The target is methylthioribulose-1-phosphate dehydratase from Sphingomonadales, possibly a single domain of it.

Target sequence: MDPMTASTLAEAKAQIIAAGRWLDGKGWAPATAGNYSMRLPDGRFAITVSGWHKGRLTDFGVMTVDAEGKSLDGKKPSAETALHMALYARFPQVNAVLHSHSPEAVGMSRAYRKATHYKLTGHEMLKVLPGFTTHDAVFALPIVDNSQDMADILTALEPAMLAESPPPAYLIRGHGLYGWGRDMAEAERVIEGVEWMIAAELAEARFRESMR

Starting minibinder sequence: RKMTKKEIEKILKKMSKKELKAELKKIAKSGELKAYFKILSKKKKYTKKELFNVLLSYYLYRYNPSYRRYQ

Every structure and every change in binding described here is a computed prediction, not a measurement.

Problem: What does L33R, in a binder loop, do to the starting design?

Solution: Predicted binding is improved, and this variant becomes the current lead. Leucine only grazes the target's A89 and R90, whereas arginine rests against A89, despite the nearby positive charge of R90. Elsewhere, binder Y36 gains contact with target L154, and binder Y70 hydrogen-bonds to target E186. These additions may outweigh the repulsion.

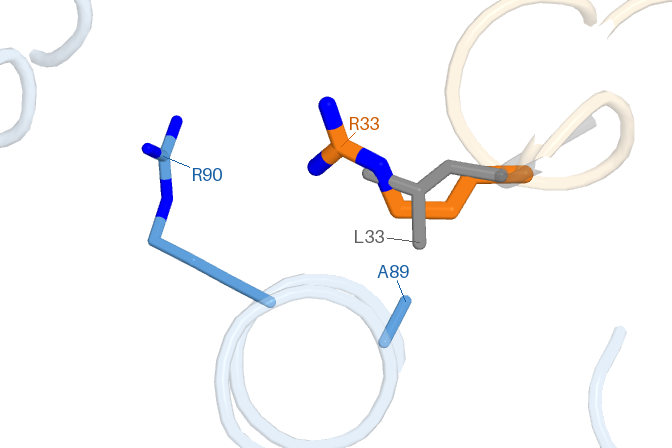
L33R beside target A89 and R90, with the old side chain gray, the new one orange and target residues blue. Only one of the repeated predictions is pictured each time, with dashes for its possible hydrogen bonds; the text follows the consensus of the predictions, so the two can differ.

Problem: How do K43T in a loop and E50S in helix 4 affect the current lead?

Solution: Predicted binding is much weaker, and the variant finds no reliable placement. Binder K43 normally lies against target A151 and T155 and forms a salt bridge with D152, while binder E50 touches T155. Shorter, uncharged side chains probably cannot replace those contacts, though the two effects cannot be separated.

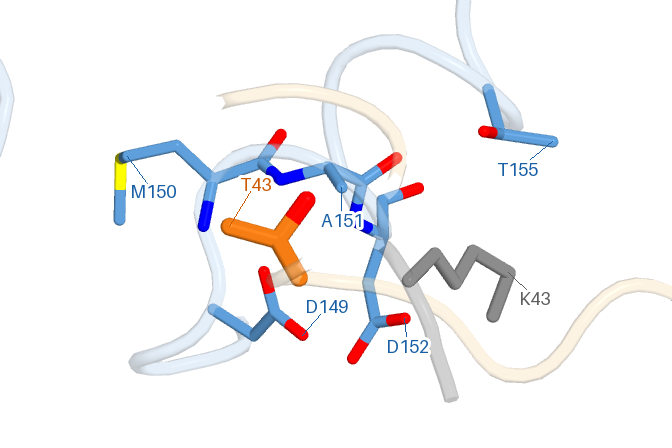
K43T near target A151, D152 and T155, with the variant overlaid on the earlier pose.

Problem: What about Q71R, at the binder's C-terminus?

Solution: Predicted binding is essentially unchanged, so Q71 stays. Glutamine hydrogen-bonds to the backbone of target G131, while arginine touches P130, S165 and P166 and bonds to their backbones. The extra contacts bring no evident benefit, perhaps because pinning down a flexible terminus has its own cost.

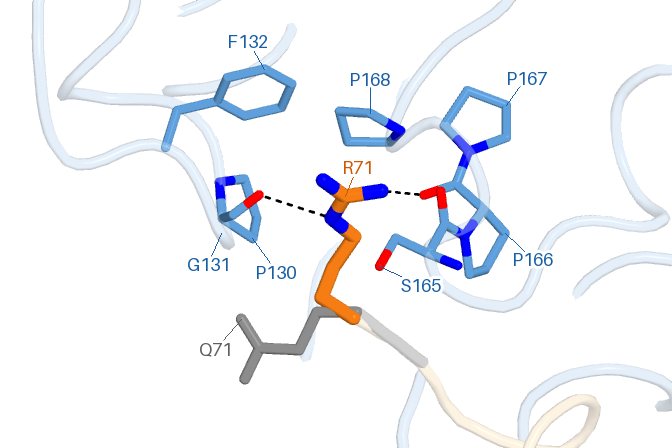
Q71R near target P130, G131, S165 and P166.

Problem: What happens with two lysines, R33K in the loop and Y36K in helix 3?

Solution: The pair is computed to be very unfavorable, leaving no dependable docked structure. In the current lead, R33 touches target A89, and Y36 covers target A86 and L154 while hydrogen-bonding to E158. Losing that ring is a plausible cause, but R33K may contribute.

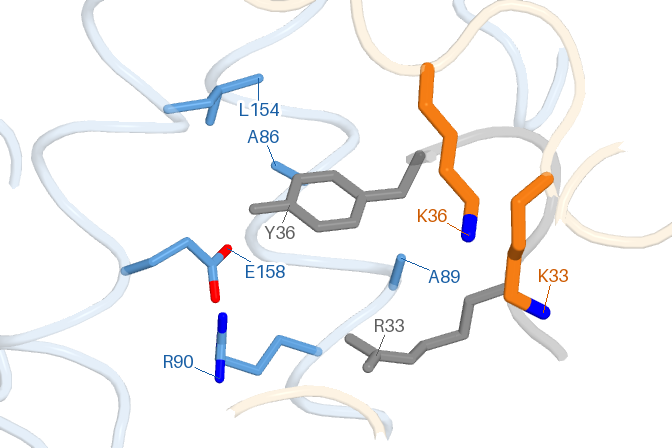
Y36K and R33K near target A86, A89, R90, L154 and E158, overlaid on the earlier pose.

Problem: How does the binder respond to I39M in helix 3 with N53F in helix 4?

Solution: Predicted binding is much stronger, and both edits enter the current lead. Isoleucine touches target A82, whereas the longer methionine reaches A151 and L154. Phenylalanine keeps asparagine's contact with target P159 and adds L162. Binder Y61 also engages target R90 and the A89 backbone, although binder Y46 and S66 lose contacts. Better nonpolar coverage probably helps, but the credit belongs to the pair.

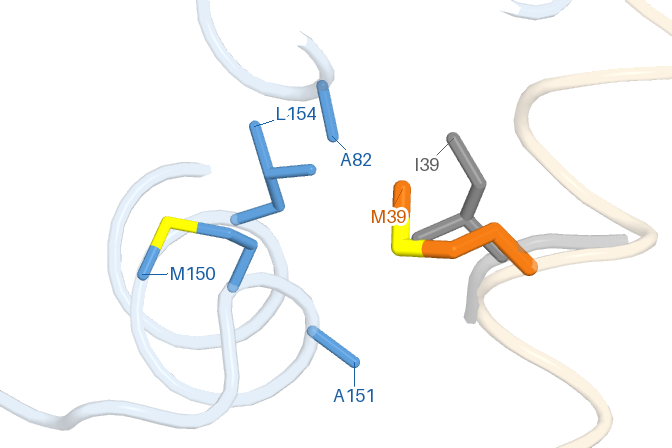
I39M among target A82, M150, A151 and L154.

Problem: What comes of Y67L, in the binder's C-terminal loop?

Solution: Predicted binding is sharply reduced. Tyrosine lies across target L162, A163 and E164, but leucine makes no lasting contact, and binder Y61 loses its bond to the A89 backbone. Being hydrophobic is apparently not enough here.

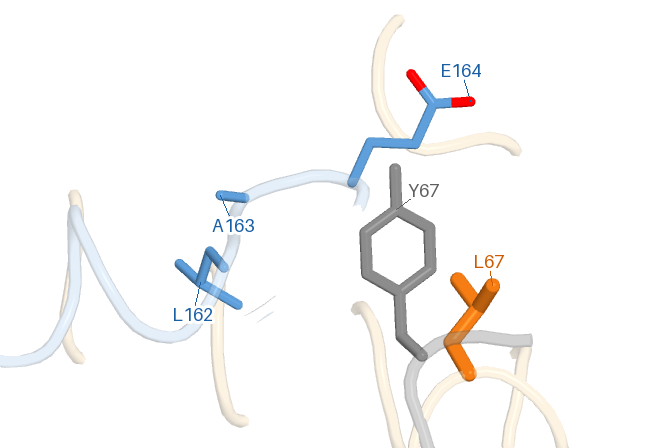
Y67L beside target L162, A163 and E164.

Problem: And Y67E, at the same position?

Solution: This edit is computed to be unfavorable, though less so than leucine. Glutamate also fails to hold the target's L162 to E164 stretch. Both results suggest that tyrosine's broad ring matters, but the contacts do not explain why glutamate costs less.

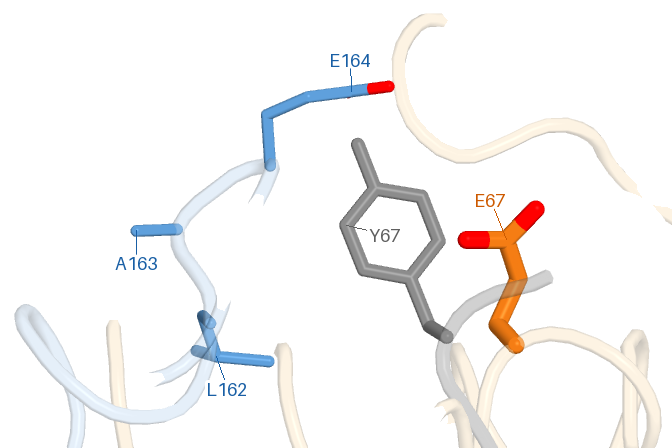
Y67E beside target L162, A163 and E164.

Problem: What is the effect of L40A in helix 3 with Y46N in the following loop?

Solution: Predicted binding is weaker. Leucine sits against target A151, while alanine merely brushes T155. Tyrosine touches target T155, while asparagine has no steady partner. A new salt bridge from binder R33 to target E158 seemingly cannot make up for the smaller side chains.

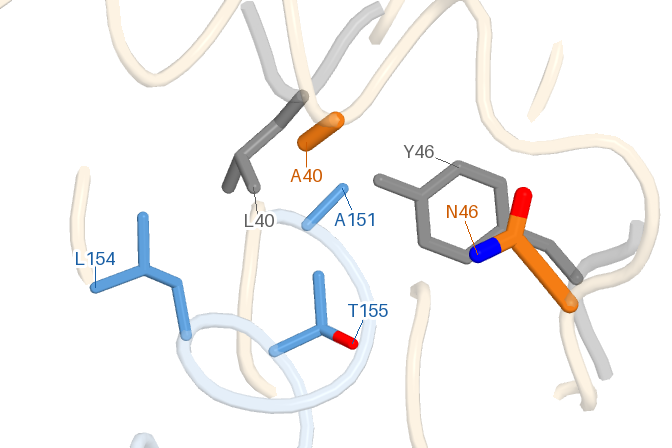
L40A and Y46N near target A151, L154 and T155.

Problem: How do L56K in helix 4 and Q71L at the terminus fare?

Solution: Together they are computed to be strongly unfavorable. Lysine preserves leucine's contact with target L162, but brings a charge to a nonpolar partner. Binder residue 71 moves from target P130 to F91, and binder R33 and Y61 lose their hold on A89. Either edit could be responsible.

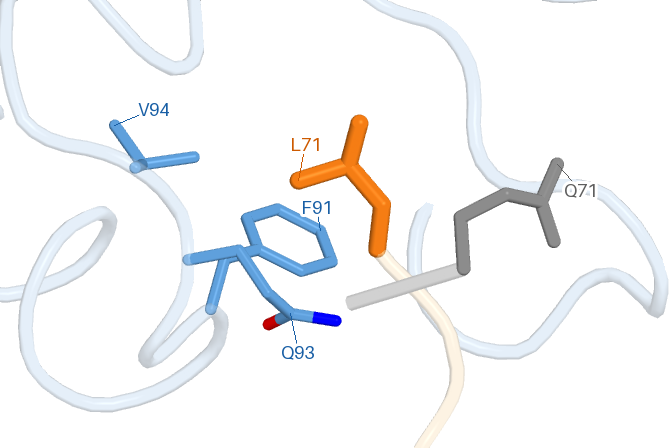
Q71L near target F91, Q93 and V94, with the old binder overlaid on the new pose.

Problem: What follows from L60E in helix 4 combined with Y67H?

Solution: Predicted binding is greatly reduced. Glutamate presses on target L162, which leucine only skims, placing a charge against a hydrophobic side chain. Histidine keeps none of tyrosine's contacts, and binder Y70 lets go of target E186. This fits the earlier edits at 67, though L60E may share the cost.

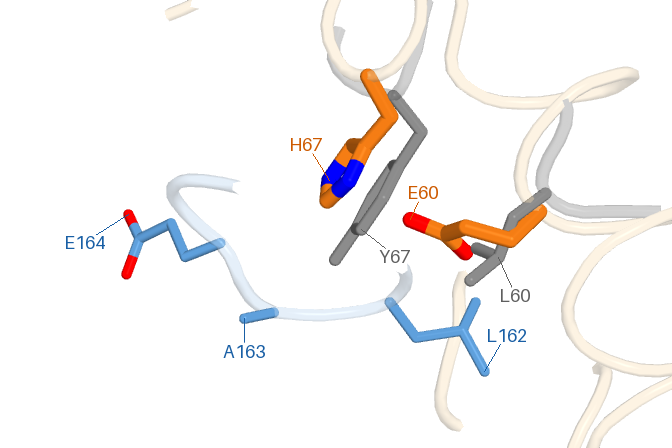
Y67H and L60E near target L162, A163 and E164.

Problem: What does K5R do in helix 1?

Solution: Predicted binding is improved, and the edit joins the current lead. Lysine has no consistent target contact in the preceding design, whereas arginine hydrogen-bonds to the backbone of target L162. Its guanidinium group offers several donors, which may steady that bond. Some packing shifts too: binder M39 trades target A151 for A82, S57 gains L162, F53 loses L162, and Y67 loses A163.

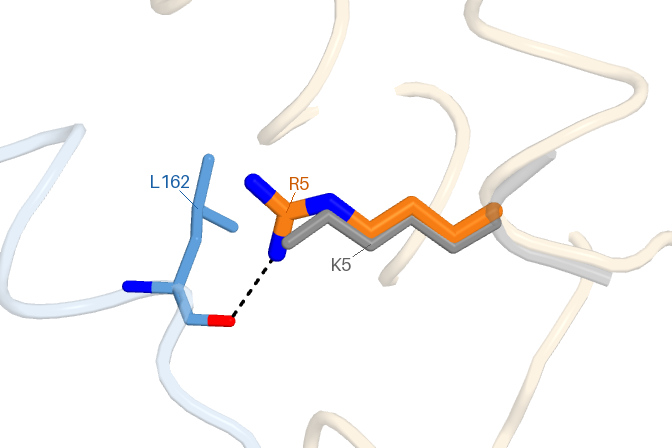
K5R beside target L162.

Problem: What is the result of M39K in helix 3 with Y61W in helix 4?

Solution: Predicted binding is far weaker. Lysine retains methionine's contact with target A82 but not L154. Tryptophan still leans on target R90, with its backbone hydrogen bond moved from A89 to R90. A charge may suit the nonpolar site at 39 poorly, though the bulkier ring could also hurt.

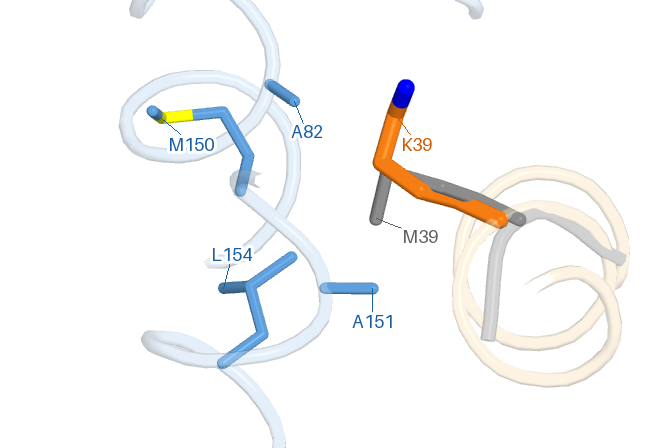
M39K among target A82, M150, A151 and L154.

Problem: What about F53M and L60I, both in helix 4?

Solution: The combination is computed to be highly unfavorable. Methionine keeps phenylalanine's contact with target P159 and adds E158, and isoleucine meets target L162 more fully than leucine does. Binder S57 stops packing against E158, but the contacts hardly explain so large a drop.

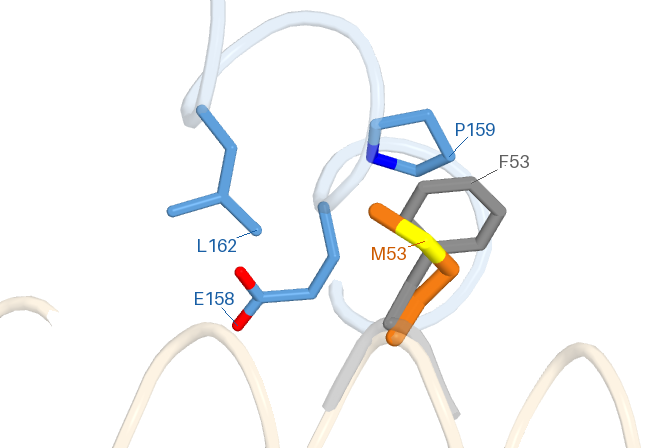
F53M near target E158, P159 and L162.

Problem: How does the current lead take Y36D together with F53Y?

Solution: Predicted binding is heavily reduced. Aspartate still touches target A86, but gives up L154 and the hydrogen bond to E158, whose negative charge it may repel. Tyrosine at 53 keeps target P159 and adds L162, which makes Y36D the likelier cause, although it is not tested alone.

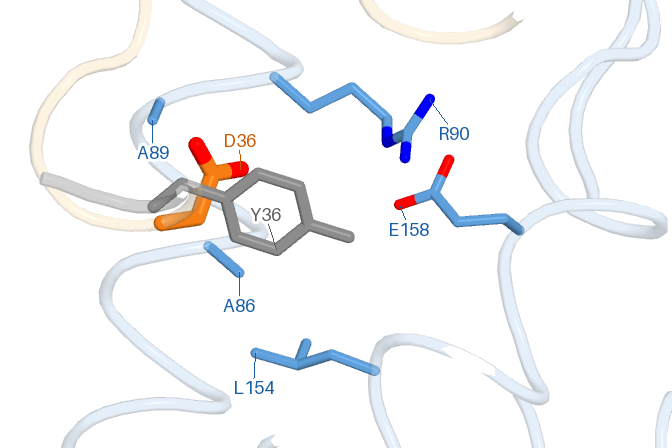
Y36D near target A86, R90, L154 and E158.

Problem: What happens with L56Y, in helix 4?

Solution: Much weaker binding is predicted. Tyrosine touches target L162 just as leucine does, but neighboring binder S57 loses its packing against E158 and L162, and binder Y61 loses its bond to A89. The larger ring may disturb how this helix sits.

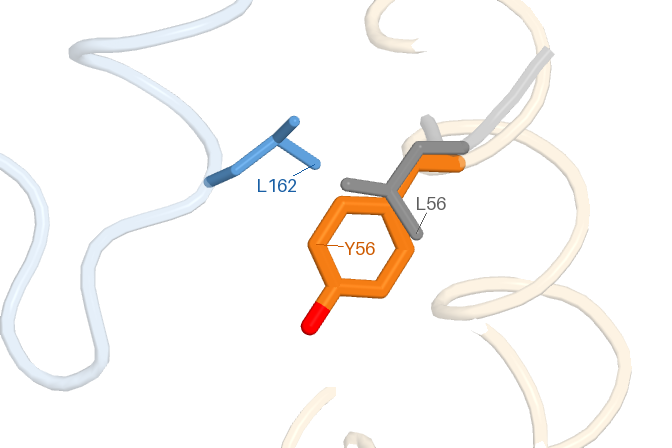
L56Y beside target L162.

Problem: What do the adjacent helix 3 edits A35S and Y36I do?

Solution: They are computed to be very unfavorable. Serine maintains alanine's contact with target E68. Isoleucine keeps target A86 but, like aspartate, misses L154 and the E158 hydrogen bond. The pattern suggests that position 36 needs tyrosine's reach and hydroxyl, though A35S may contribute.

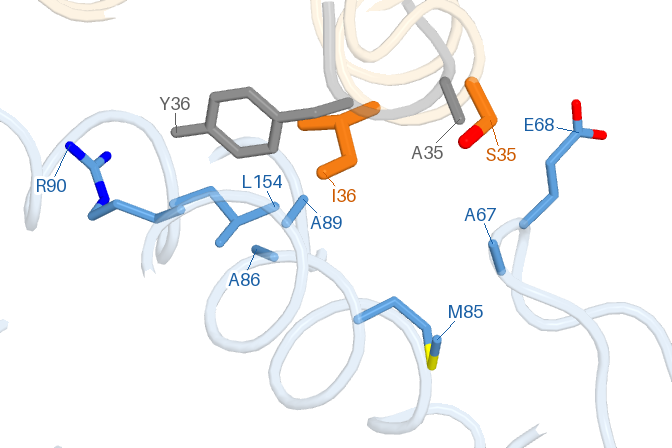
Y36I and A35S near target E68, A86 and L154.

Problem: What does F53V do in helix 4?

Solution: Predicted binding is reduced. Valine still touches target P159 and adds E158, while binder S57 loses its packing against E158. A flat ring may cover the proline better, and valine is also a poorer helix former.

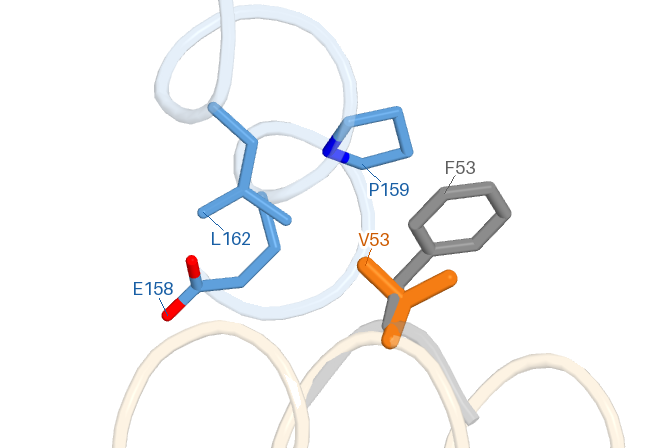
F53V near target E158, P159 and L162.

The best design overall carries K5R, L33R, I39M and N53F. Its interface is modelled with confidence, and its predicted binding is much stronger than that of the starting design.

Final sequence: RKMTRKEIEKILKKMSKKELKAELKKIAKSGERKAYFKMLSKKKKYTKKELFFVLLSYYLYRYNPSYRRYQ

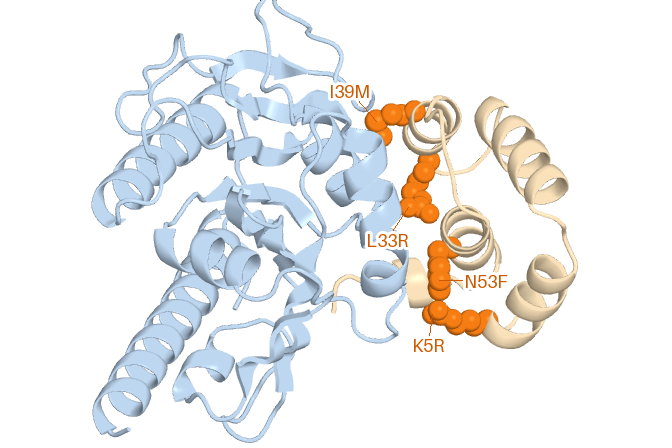
The final complex, with the target pale blue, the binder pale orange and the changed side chains as orange spheres.

The predictions favor a binder that covers the target's A151 to L162 stretch with well-fitted, mostly nonpolar side chains. That means tyrosine at 36 spanning target A86 and L154 and bonding to E158, methionine at 39 against A82 and L154, phenylalanine at 53 on P159, and leucine at 56 on L162. Binder L40, Y46 and E50 fill in around target A151 and T155, although the evidence for them, as for positions 36 and 39, comes from paired edits.

Around that core, the models favor long or polar side chains: R5 reaching the target's L162 backbone, R33 on A89, K43 paired with D152, and S57 and Y61 hydrogen-bonding around R90. Binder Y70, never edited, sits among target F91, V94, W180 and E186. Tyrosine is also preferred at 67, even though it is not among the final model's steady contacts.

The predictions argue against replacing Y36 or Y67, shrinking F53, enlarging L56 or shortening K43 and E50 together, and more tentatively against charges at 39, 56 or 60. Extra contacts alone, as with Q71R, do not guarantee stronger predicted binding.